# Fitting a helical minibinder to a winged helix-turn-helix regulator

This site on a bacterial winged helix-turn-helix transcriptional regulator poses a problem of mixed chemistry. Its helices present small alanines among larger aliphatic side chains, alongside lysines and an arginine. A binder has to cover that uneven nonpolar surface while accommodating the positive charges.

Target sequence: MSKKSAELALLAKALAHPVRVQIIQILRKRACVCGDLVDELPLAQTTVWQHLRVLKDAGIVKGEIDGPAVCYCVDPQVLDRLMLLIAELQPPGENTA

Starting binder, 63 residues: MSKEEKEKILKILVSDLGTAINLLLEMIEEGDESKEGRKTIKKIVKTIAKLADMMEKVAEMED

This is the structural model for those sequences.
Amino acid sequence: MSKKSAELALLAKALAHPVRVQIIQILRKRACVCGDLVDELPLAQTTVWQHLRVLKDAGIVKGEIDGPAVCYCVDPQVLDRLMLLIAELQPPGENTA
Amino acid sequence: MSKEEKEKILKILVSDLGTAINLLLEMIEEGDESKEGRKTIKKIVKTIAKLADMMEKVAEMED
């Protein structure tokens, strides 16, 4: 269905930036990060917030991102959803008929 | 594009995207922050971005 394909594309696009991958790596390493994530990255604060908004809008990251003193966590359910979409959109390879 | 052609293209894109995303998630789990790791991640995300863009365009096409 085109809805599932569009959802997969949205999630994949949210992951498809080296800075956003770097953010996810930091958040995975520490479980969640409370405080100024900007200090972890060699980027301007507004750039980091833009990437966090992309991740939050896609549902990959949970938390409040309107200020510098917030907590950000990776949502494991969204990563599971991503893998489910990939599996559901592919034909089954085990069919004997 | 026909519905049949659209589905065929989407299946190819999903297969390639799934391979790239699985590799990306493995790189994230490993936590490799080396120069080589970041270079590999950059290549993978370029591939994911291209495939996701193509899927979005195909998903928006009318029969």

Every structure and binding effect described here comes from computation, not measurement.

The binder starts with two helices against the target. Helix 1 runs from target Leu8 and Leu89 to target Ile24 and Arg28, while helix 2 crosses target Pro18, Ala16 and Lys13. Each step makes replacements in the incumbent, the best binder so far, and is compared with it. Residues belong to the binder unless labelled as the target's.

## Step 1: p.Glu7Asp, p.Lys11Arg and p.Ile21Val

Predicted binding is essentially unchanged, and the incumbent stays. In helix 1, Val21 meets target Ala12, Leu82 and Ile86 just as isoleucine does, so the extra carbon appears dispensable. Position 7 remains off the interface, and Arg11 gives up lysine's faint touch on target Pro91. Elsewhere, Val14 loses target Leu8 and Leu25 loses target Met83.

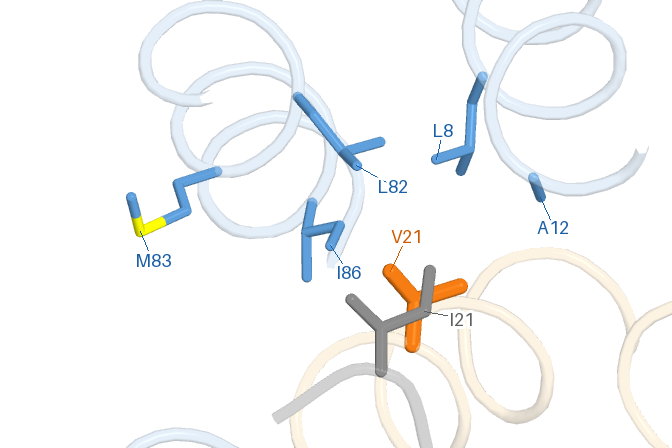
The p.Ile21Val replacement near target Ala12, Leu82 and Ile86, with the old side chain gray, the new one orange and target residues blue. Only one of the repeated predictions is pictured each time, with dashes for its possible hydrogen bonds; the text goes by what most predictions agree on, which may be fewer bonds.

## Step 2: p.Ile21Glu, p.Val45Tyr and p.Ala52Ile

The variant is predicted to bind far worse and cannot be placed reliably, so its contacts are unknown. Glutamate may be costly in Ile21's nonpolar surroundings. In helix 2, tyrosine could overfill Val45's place against target Ala16, His17 and Pro18, while isoleucine adds bulk beside target Lys13.

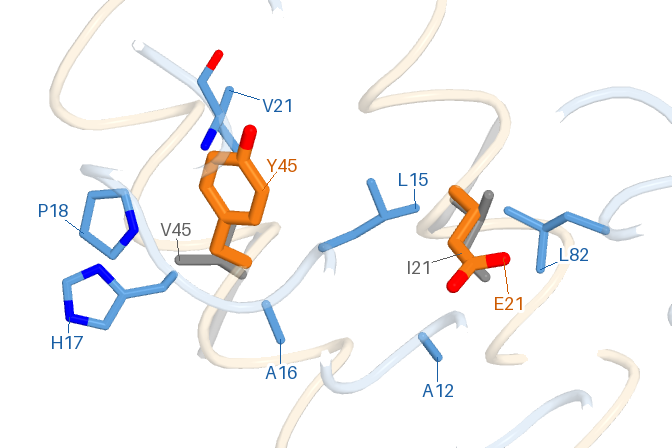
The p.Val45Tyr and p.Ile21Glu replacements, overlaid on the earlier pose, near target Ala12, Ala16, Pro18 and Leu82.

## Step 3: p.Ile28Thr, p.Glu56Arg and p.Ala59Met

Predicted binding is sharply reduced, with no dependable arrangement of the chains. Ile28 lies against target Val21, Ile24 and Gln25, where threonine would supply less nonpolar surface. Arg56 would replace a salt bridge to target Lys13 with a like charge. Ala59 has no regular contact to lose.

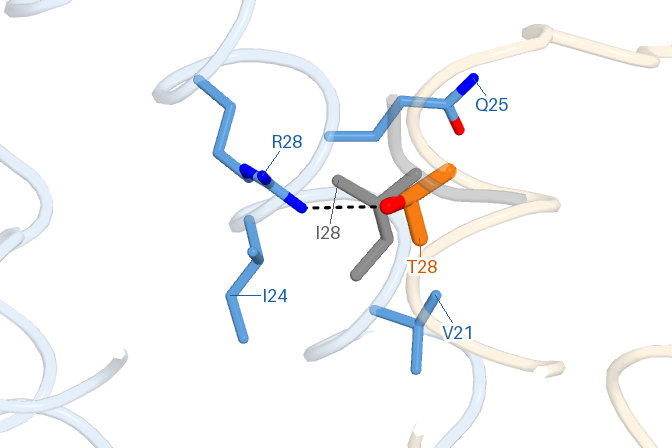
The p.Ile28Thr replacement with target Val21, Ile24, Gln25 and Arg28.

## Step 4: p.Gly18Met, p.Ile28Tyr and p.Met55Thr

By the model, this design is much less likely to bind, and its position is uncertain. Tyrosine may fit Ile28's aliphatic patch poorly. Methionine adds a long side chain where Gly18 grazes target Ile86, and threonine shortens the one that reaches target Ser5.

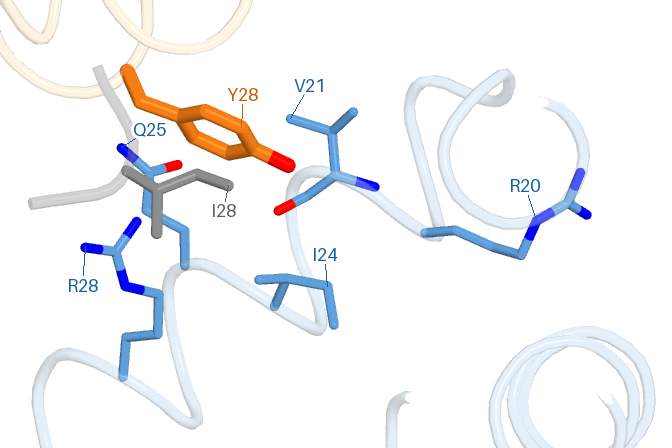
The p.Ile28Tyr replacement with target Val21, Ile24, Gln25 and Arg28.

## Step 5: p.Lys11Met, p.Val14Tyr and p.Ile28Lys

The modelled interaction gets far weaker, leaving no trustworthy complex. Lys28 would bring positive charge to a largely nonpolar patch near target Arg28. Tyr14 may crowd target Leu8 and Leu89, which valine touches, whereas Met11 replaces only a marginal contact with target Pro91.

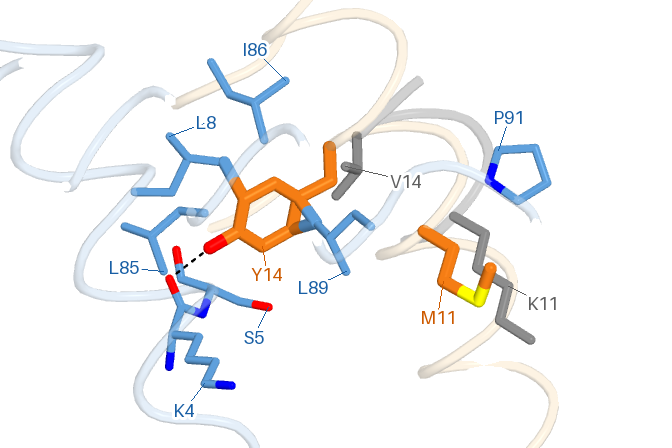
The p.Val14Tyr and p.Lys11Met replacements near target Leu8, Leu89 and Pro91.

## Step 6: p.Lys11Arg, p.Val45Thr and p.Ala52Val

This variant is predicted to bind better and becomes the incumbent, carrying all three replacements forward. Val52 extends alanine's contact with target Lys13 to target Ala9 and Ala12, plausibly filling the space over these small residues. Thr45, similar in shape to valine, keeps target Ala16, His17 and Pro18. Arg11 makes no lasting contact, while Ala59 gains target Met1. The added packing is a reasonable explanation, but no replacement is isolated.

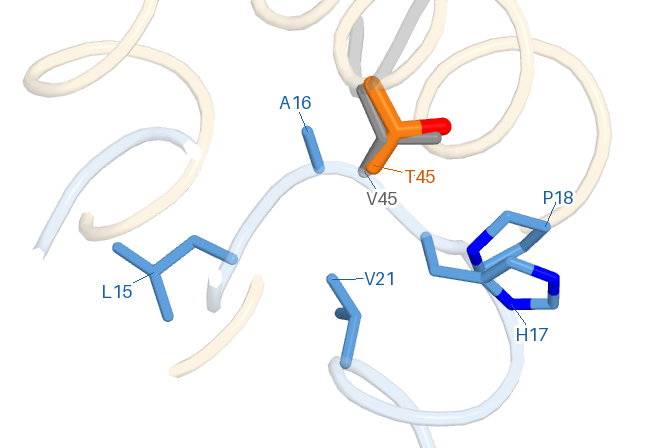
The p.Val45Thr replacement with target Ala16, His17 and Pro18.

## Step 7: p.Leu10Arg, p.Glu33Asp and p.Thr45Arg

Predicted binding falls steeply, and the binder finds no convincing placement. Arginine may be too long for Thr45's seat against target Ala16, His17 and Pro18. In the loop, the shorter Asp33 might miss Glu33's salt bridge to target Lys29. Leu10 has no consistent contact beforehand.

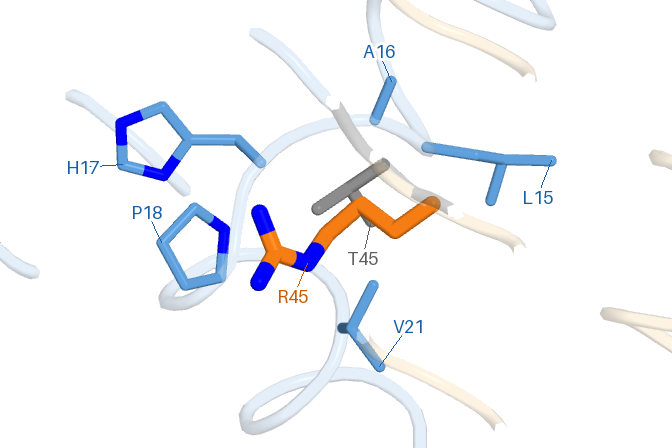
The p.Thr45Arg replacement with target Ala16, His17 and Pro18.

## Step 8: p.Leu24Lys, p.Thr45Leu and p.Met55Lys

The design is predicted to bind much worse, and its geometry is unresolved. Lysines displace the nonpolar side chains touching target Val21 and Met1, adding charge near an already basic site. Leu45 is uncharged but longer than threonine or valine, so it may present a problem of shape.

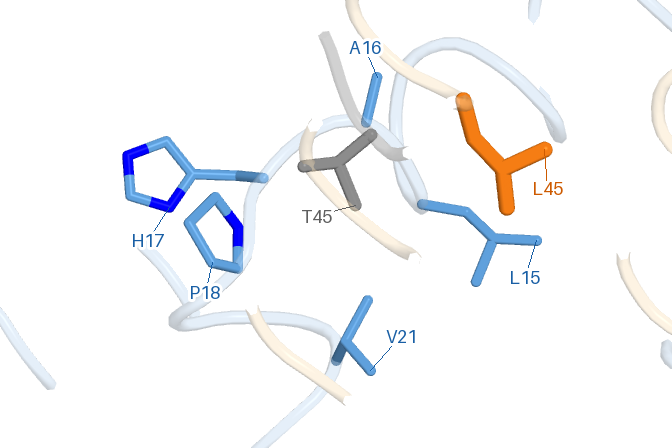
The p.Thr45Leu replacement, overlaid on the earlier pose, near target Ala16, His17 and Pro18.

## Step 9: p.Leu17Met, p.Leu24Phe and p.Ile48Tyr

The modelled interaction weakens greatly. Tyr48 keeps target Ala12 and Ala16, adds target Leu15 and hydrogen-bonds to the backbone of target Ala12, while Phe24 retains target Val21. However, Met17 loses target Leu8 and only skims target Ala12. Ile21 also loses target Ala12, and Ile28 trades target Val21 for target Arg28. The rings may be displacing helix 1, outweighing the new bond.

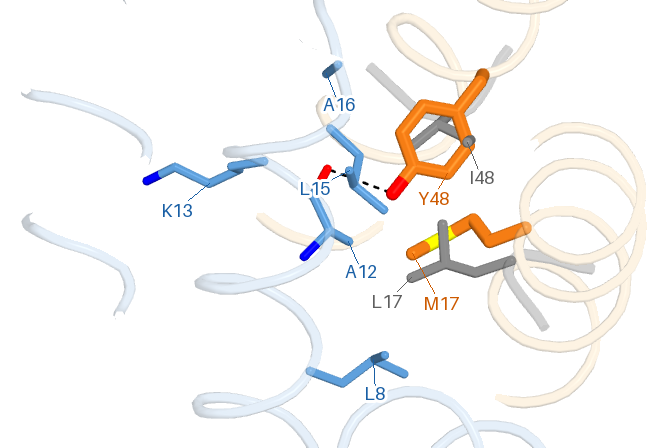
The p.Ile48Tyr and p.Leu17Met replacements near target Leu8, Ala12, Leu15 and Ala16.

## Step 10: p.Val14Pro, p.Leu17Phe and p.Leu25Ile

Binding is predicted to be far worse. Pro14 keeps target Leu89 but loses target Leu8, and proline, lacking an amide hydrogen, may distort helix 1. Phe17 preserves leucine's contacts, and Ile25 adds target Leu82 to target Met83. Farther along, the salt bridge from Glu29 to target Arg28 disappears.

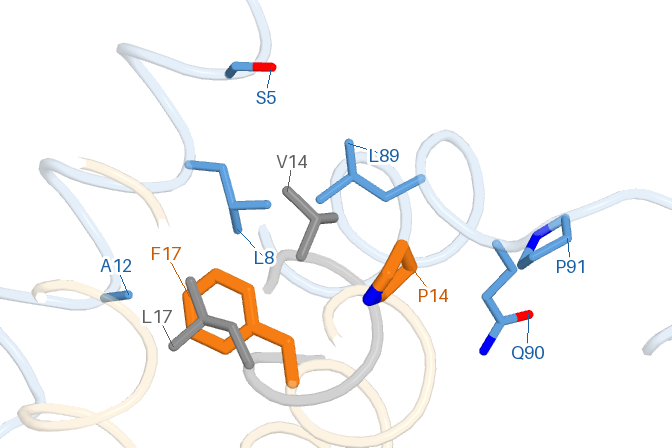
The p.Leu17Phe and p.Val14Pro replacements near target Leu8, Ala12 and Leu89.

## Step 11: p.Glu7Asp, p.Ile21Val and p.Met27Leu

Predicted binding is improved, and all three replacements pass into the new incumbent. Val21 retains target Ala12, Leu82 and Ile86, Asp7 stays clear of the target, and Leu27 brushes target Gln25 as methionine does. Leu17 gains target Ala9 while Val52 loses target Ala12, so contacts explain little. The first two replacements also appear in the neutral step 1, suggesting a role for Leu27 or for the helix 2 changes adopted since.

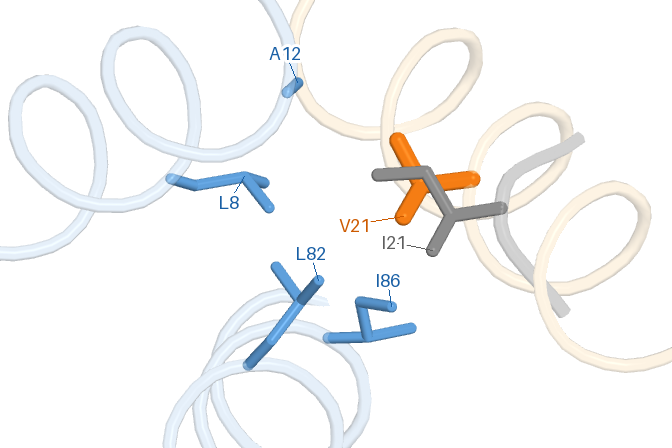
The p.Ile21Val replacement with target Leu8, Ala12, Leu82 and Ile86.

## Step 12: p.Gly18Ala, p.Val21Ile and p.Thr45Ala

The model makes this variant far less likely to bind. Ala18 turns glancing contacts with target Ile86 and Gln90 into firmer ones, Ile21 adds target Leu8, and Ala45 keeps target Ala16 and His17. Lys42 gains target Pro18, and Leu17 loses target Ala9. These contacts do not account for the drop, though Ala18 could act as a wedge or Ala45 could underfill its space.

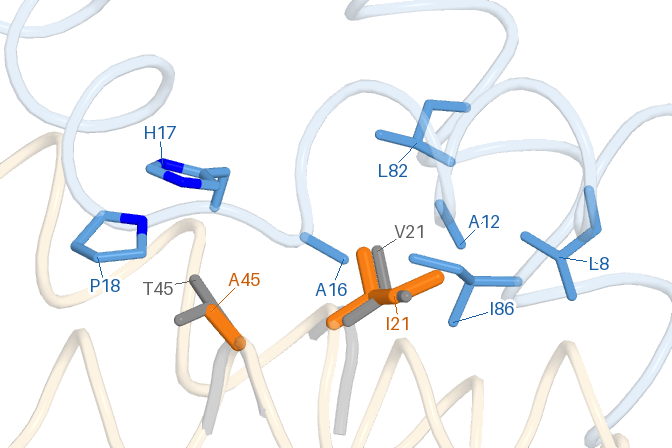
The p.Val21Ile and p.Thr45Ala replacements near target Leu8, Ala12, Ala16 and His17.

## Step 13: p.Lys42His, p.Thr45Lys and p.Ala59Trp

A large loss of binding is predicted, with no credible docking. Lys45 is another long side chain where threonine meets target Ala16 and His17. Tryptophan adds considerable bulk where Ala59 touches target Met1, while His42 replaces only a light contact with target Pro18.

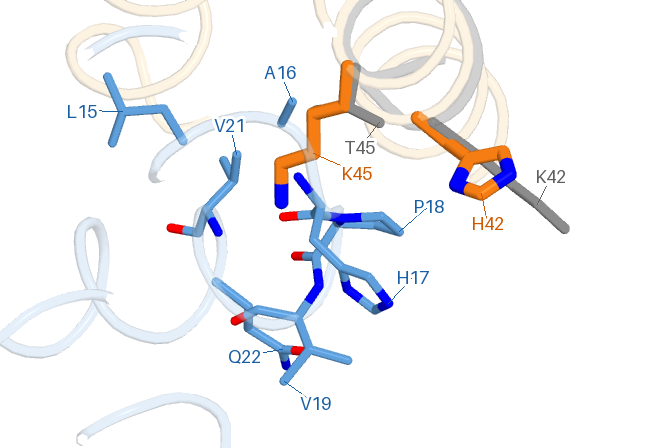
The p.Thr45Lys and p.Lys42His replacements, overlaid on the earlier pose, near target Ala16, His17 and Pro18.

## Step 14: p.Ser15Ala, p.Thr19Asp and p.Arg38Lys

Predicted binding stays about level, and the incumbent is retained. Ala15 exchanges Ser15's backbone hydrogen bond with target Gln90 for contact with target Pro91. Asp19 grazes target Gln90 as threonine does, and Lys38 loses arginine's slight touch on target Gln22. These positions seem peripheral and fairly tolerant.

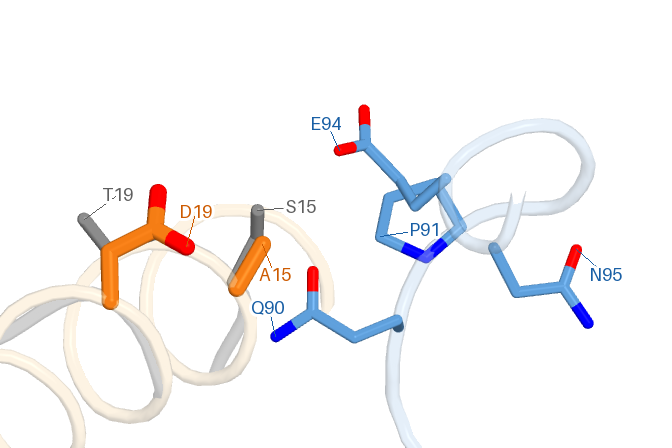
The p.Ser15Ala and p.Thr19Asp replacements near target Gln90 and Pro91.

## Step 15: p.Ile41Leu, p.Thr45Gln and p.Val52Asp

The modelled interaction becomes much weaker, and the binder's location is in doubt. Asp52 could in principle pair with target Lys13, but sacrifices valine's nonpolar cover of target Ala9. Gln45 again lengthens a compact side chain, and Leu41 changes the branching against target Val21.

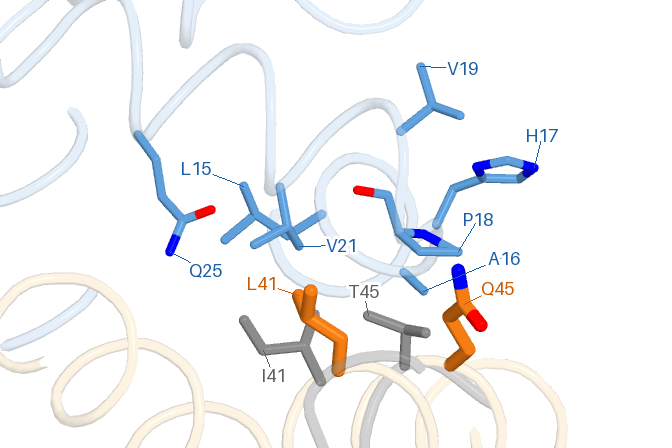
The p.Thr45Gln and p.Ile41Leu replacements, overlaid on the earlier pose, near target Ala16, His17 and Val21.

## Step 16: p.Leu10Phe, p.Glu29Asp and p.Glu56Pro

This design is predicted to bind worse. Pro56 loses glutamate's salt bridge to target Lys13 and may disturb helix 2. Phe10 reaches target Met1 and Ser5, where leucine only grazes the former, and Asp29 preserves the salt bridge to target Arg28. Extra packing by Val52 and Met55 apparently fails to compensate.

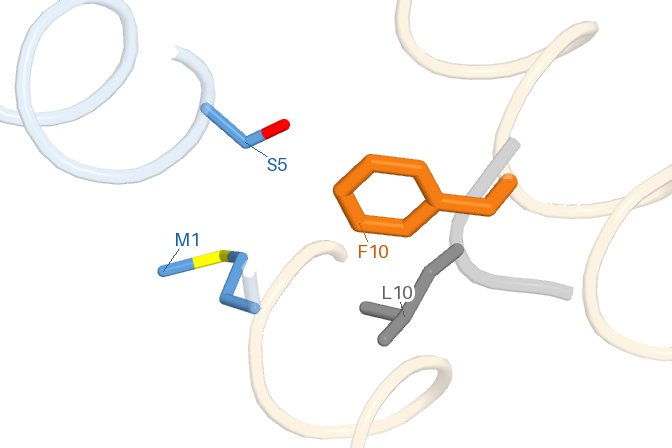
The p.Leu10Phe replacement with target Met1 and Ser5.

## Step 17: p.Val14Pro, p.Ala49Val and p.Glu56Met

Predicted binding is greatly reduced. Met56 touches target Met1 and Ala9 but cannot form the salt bridge to target Lys13. Pro14 still meets target Leu89, so any cost there probably lies in the helix backbone. Val49, like alanine, only skims target Ala16.

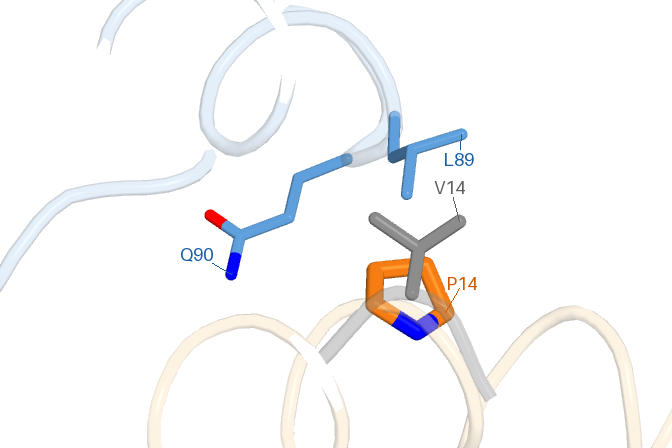
The p.Val14Pro replacement near target Leu89 and Gln90, with the old binder overlaid on the new pose.

## Step 18: p.Leu25Arg, p.Ile28Val and p.Ala59Ser

The variant is much less likely to bind, by the model. Arg25 leaves target Leu82 for target Leu79 and a salt bridge with target Asp80. Val28 loses target Val21 and Ile24, meeting target Gln25, Arg28 and Leu79 instead. Glu29 loses its salt bridge, and Ser59 loses target Met1. Helix 1 seems to shift away from its nonpolar seat.

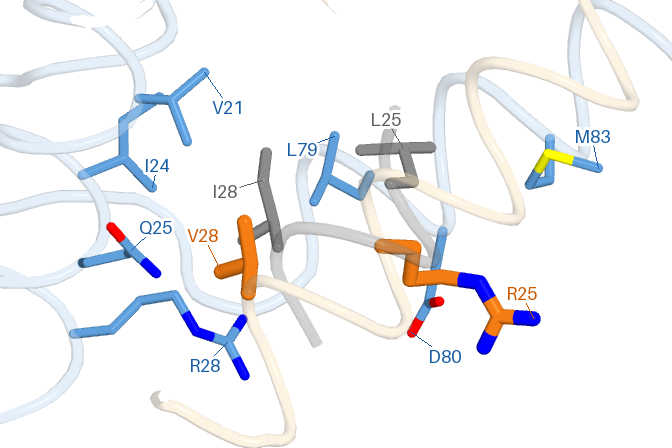
The p.Ile28Val and p.Leu25Arg replacements near target Val21, Ile24, Leu79 and Asp80.

## Step 19: p.Leu10Gly, p.Ala49Phe and p.Glu56Asp

The modelled interaction gets weaker. Asp56 keeps the negative charge but merely brushes target Lys13, suggesting that the salt bridge needs glutamate's reach. Gly10 may loosen helix 1, and both it and Ala59 lose touch with target Met1. Phe49 gains nothing over alanine's faint contact with target Ala16.

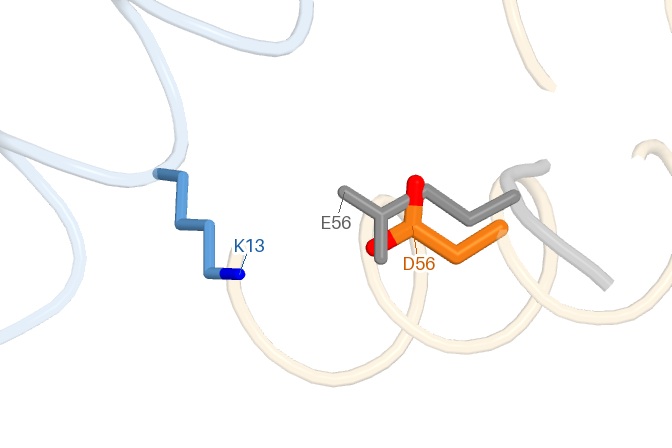
The p.Glu56Asp replacement with target Lys13.

## The final design

The best design overall comes from step 11 and carries p.Glu7Asp, p.Lys11Arg, p.Ile21Val, p.Met27Leu, p.Val45Thr and p.Ala52Val. It is predicted to bind better than the start, with a confidently modelled interface.

Final sequence: MSKEEKDKILRILVSDLGTAVNLLLELIEEGDESKEGRKTIKKITKTIAKLVDMMEKVAEMED

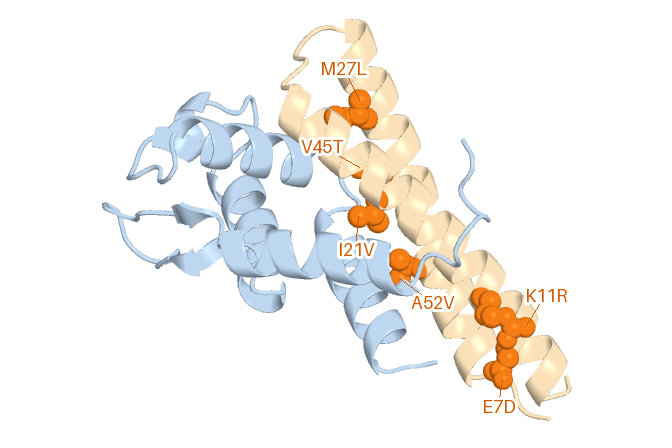
The whole final complex, with the target pale blue, the binder pale orange and side chains that differ from the start as orange spheres.

## What this target wants

The predictions favor a closely fitted, mostly aliphatic face, although grouped replacements make each positional preference an inference. On helix 1, Val14 covers target Leu89, Leu17 covers target Leu8, Ala9 and Ala12, and valine or isoleucine at 21 meets target Ala12, Leu82 and Ile86. Leu24, Leu25 and Ile28 continue that face toward target Val21 and Ile24. Every variant that replaces Ile28 fares far worse.

On helix 2, the model favors Ile41 against target Val21, Ile48 over target Ala12 and Ala16, and Val52 beside target Ala9 and Lys13. Position 45 appears to need a compact, beta-branched threonine or valine, since variants with either larger or smaller residues there do badly.

Acidic residues suit the basic rim: Glu29 pairs with target Arg28, Glu33 with target Lys29, and Glu56 with target Lys13, where aspartate seems too short. The predictions argue against helical prolines, charges in the nonpolar face and aromatic bulk at close-fitting positions. A new hydrogen bond or salt bridge is not expected to help if it costs the existing packing.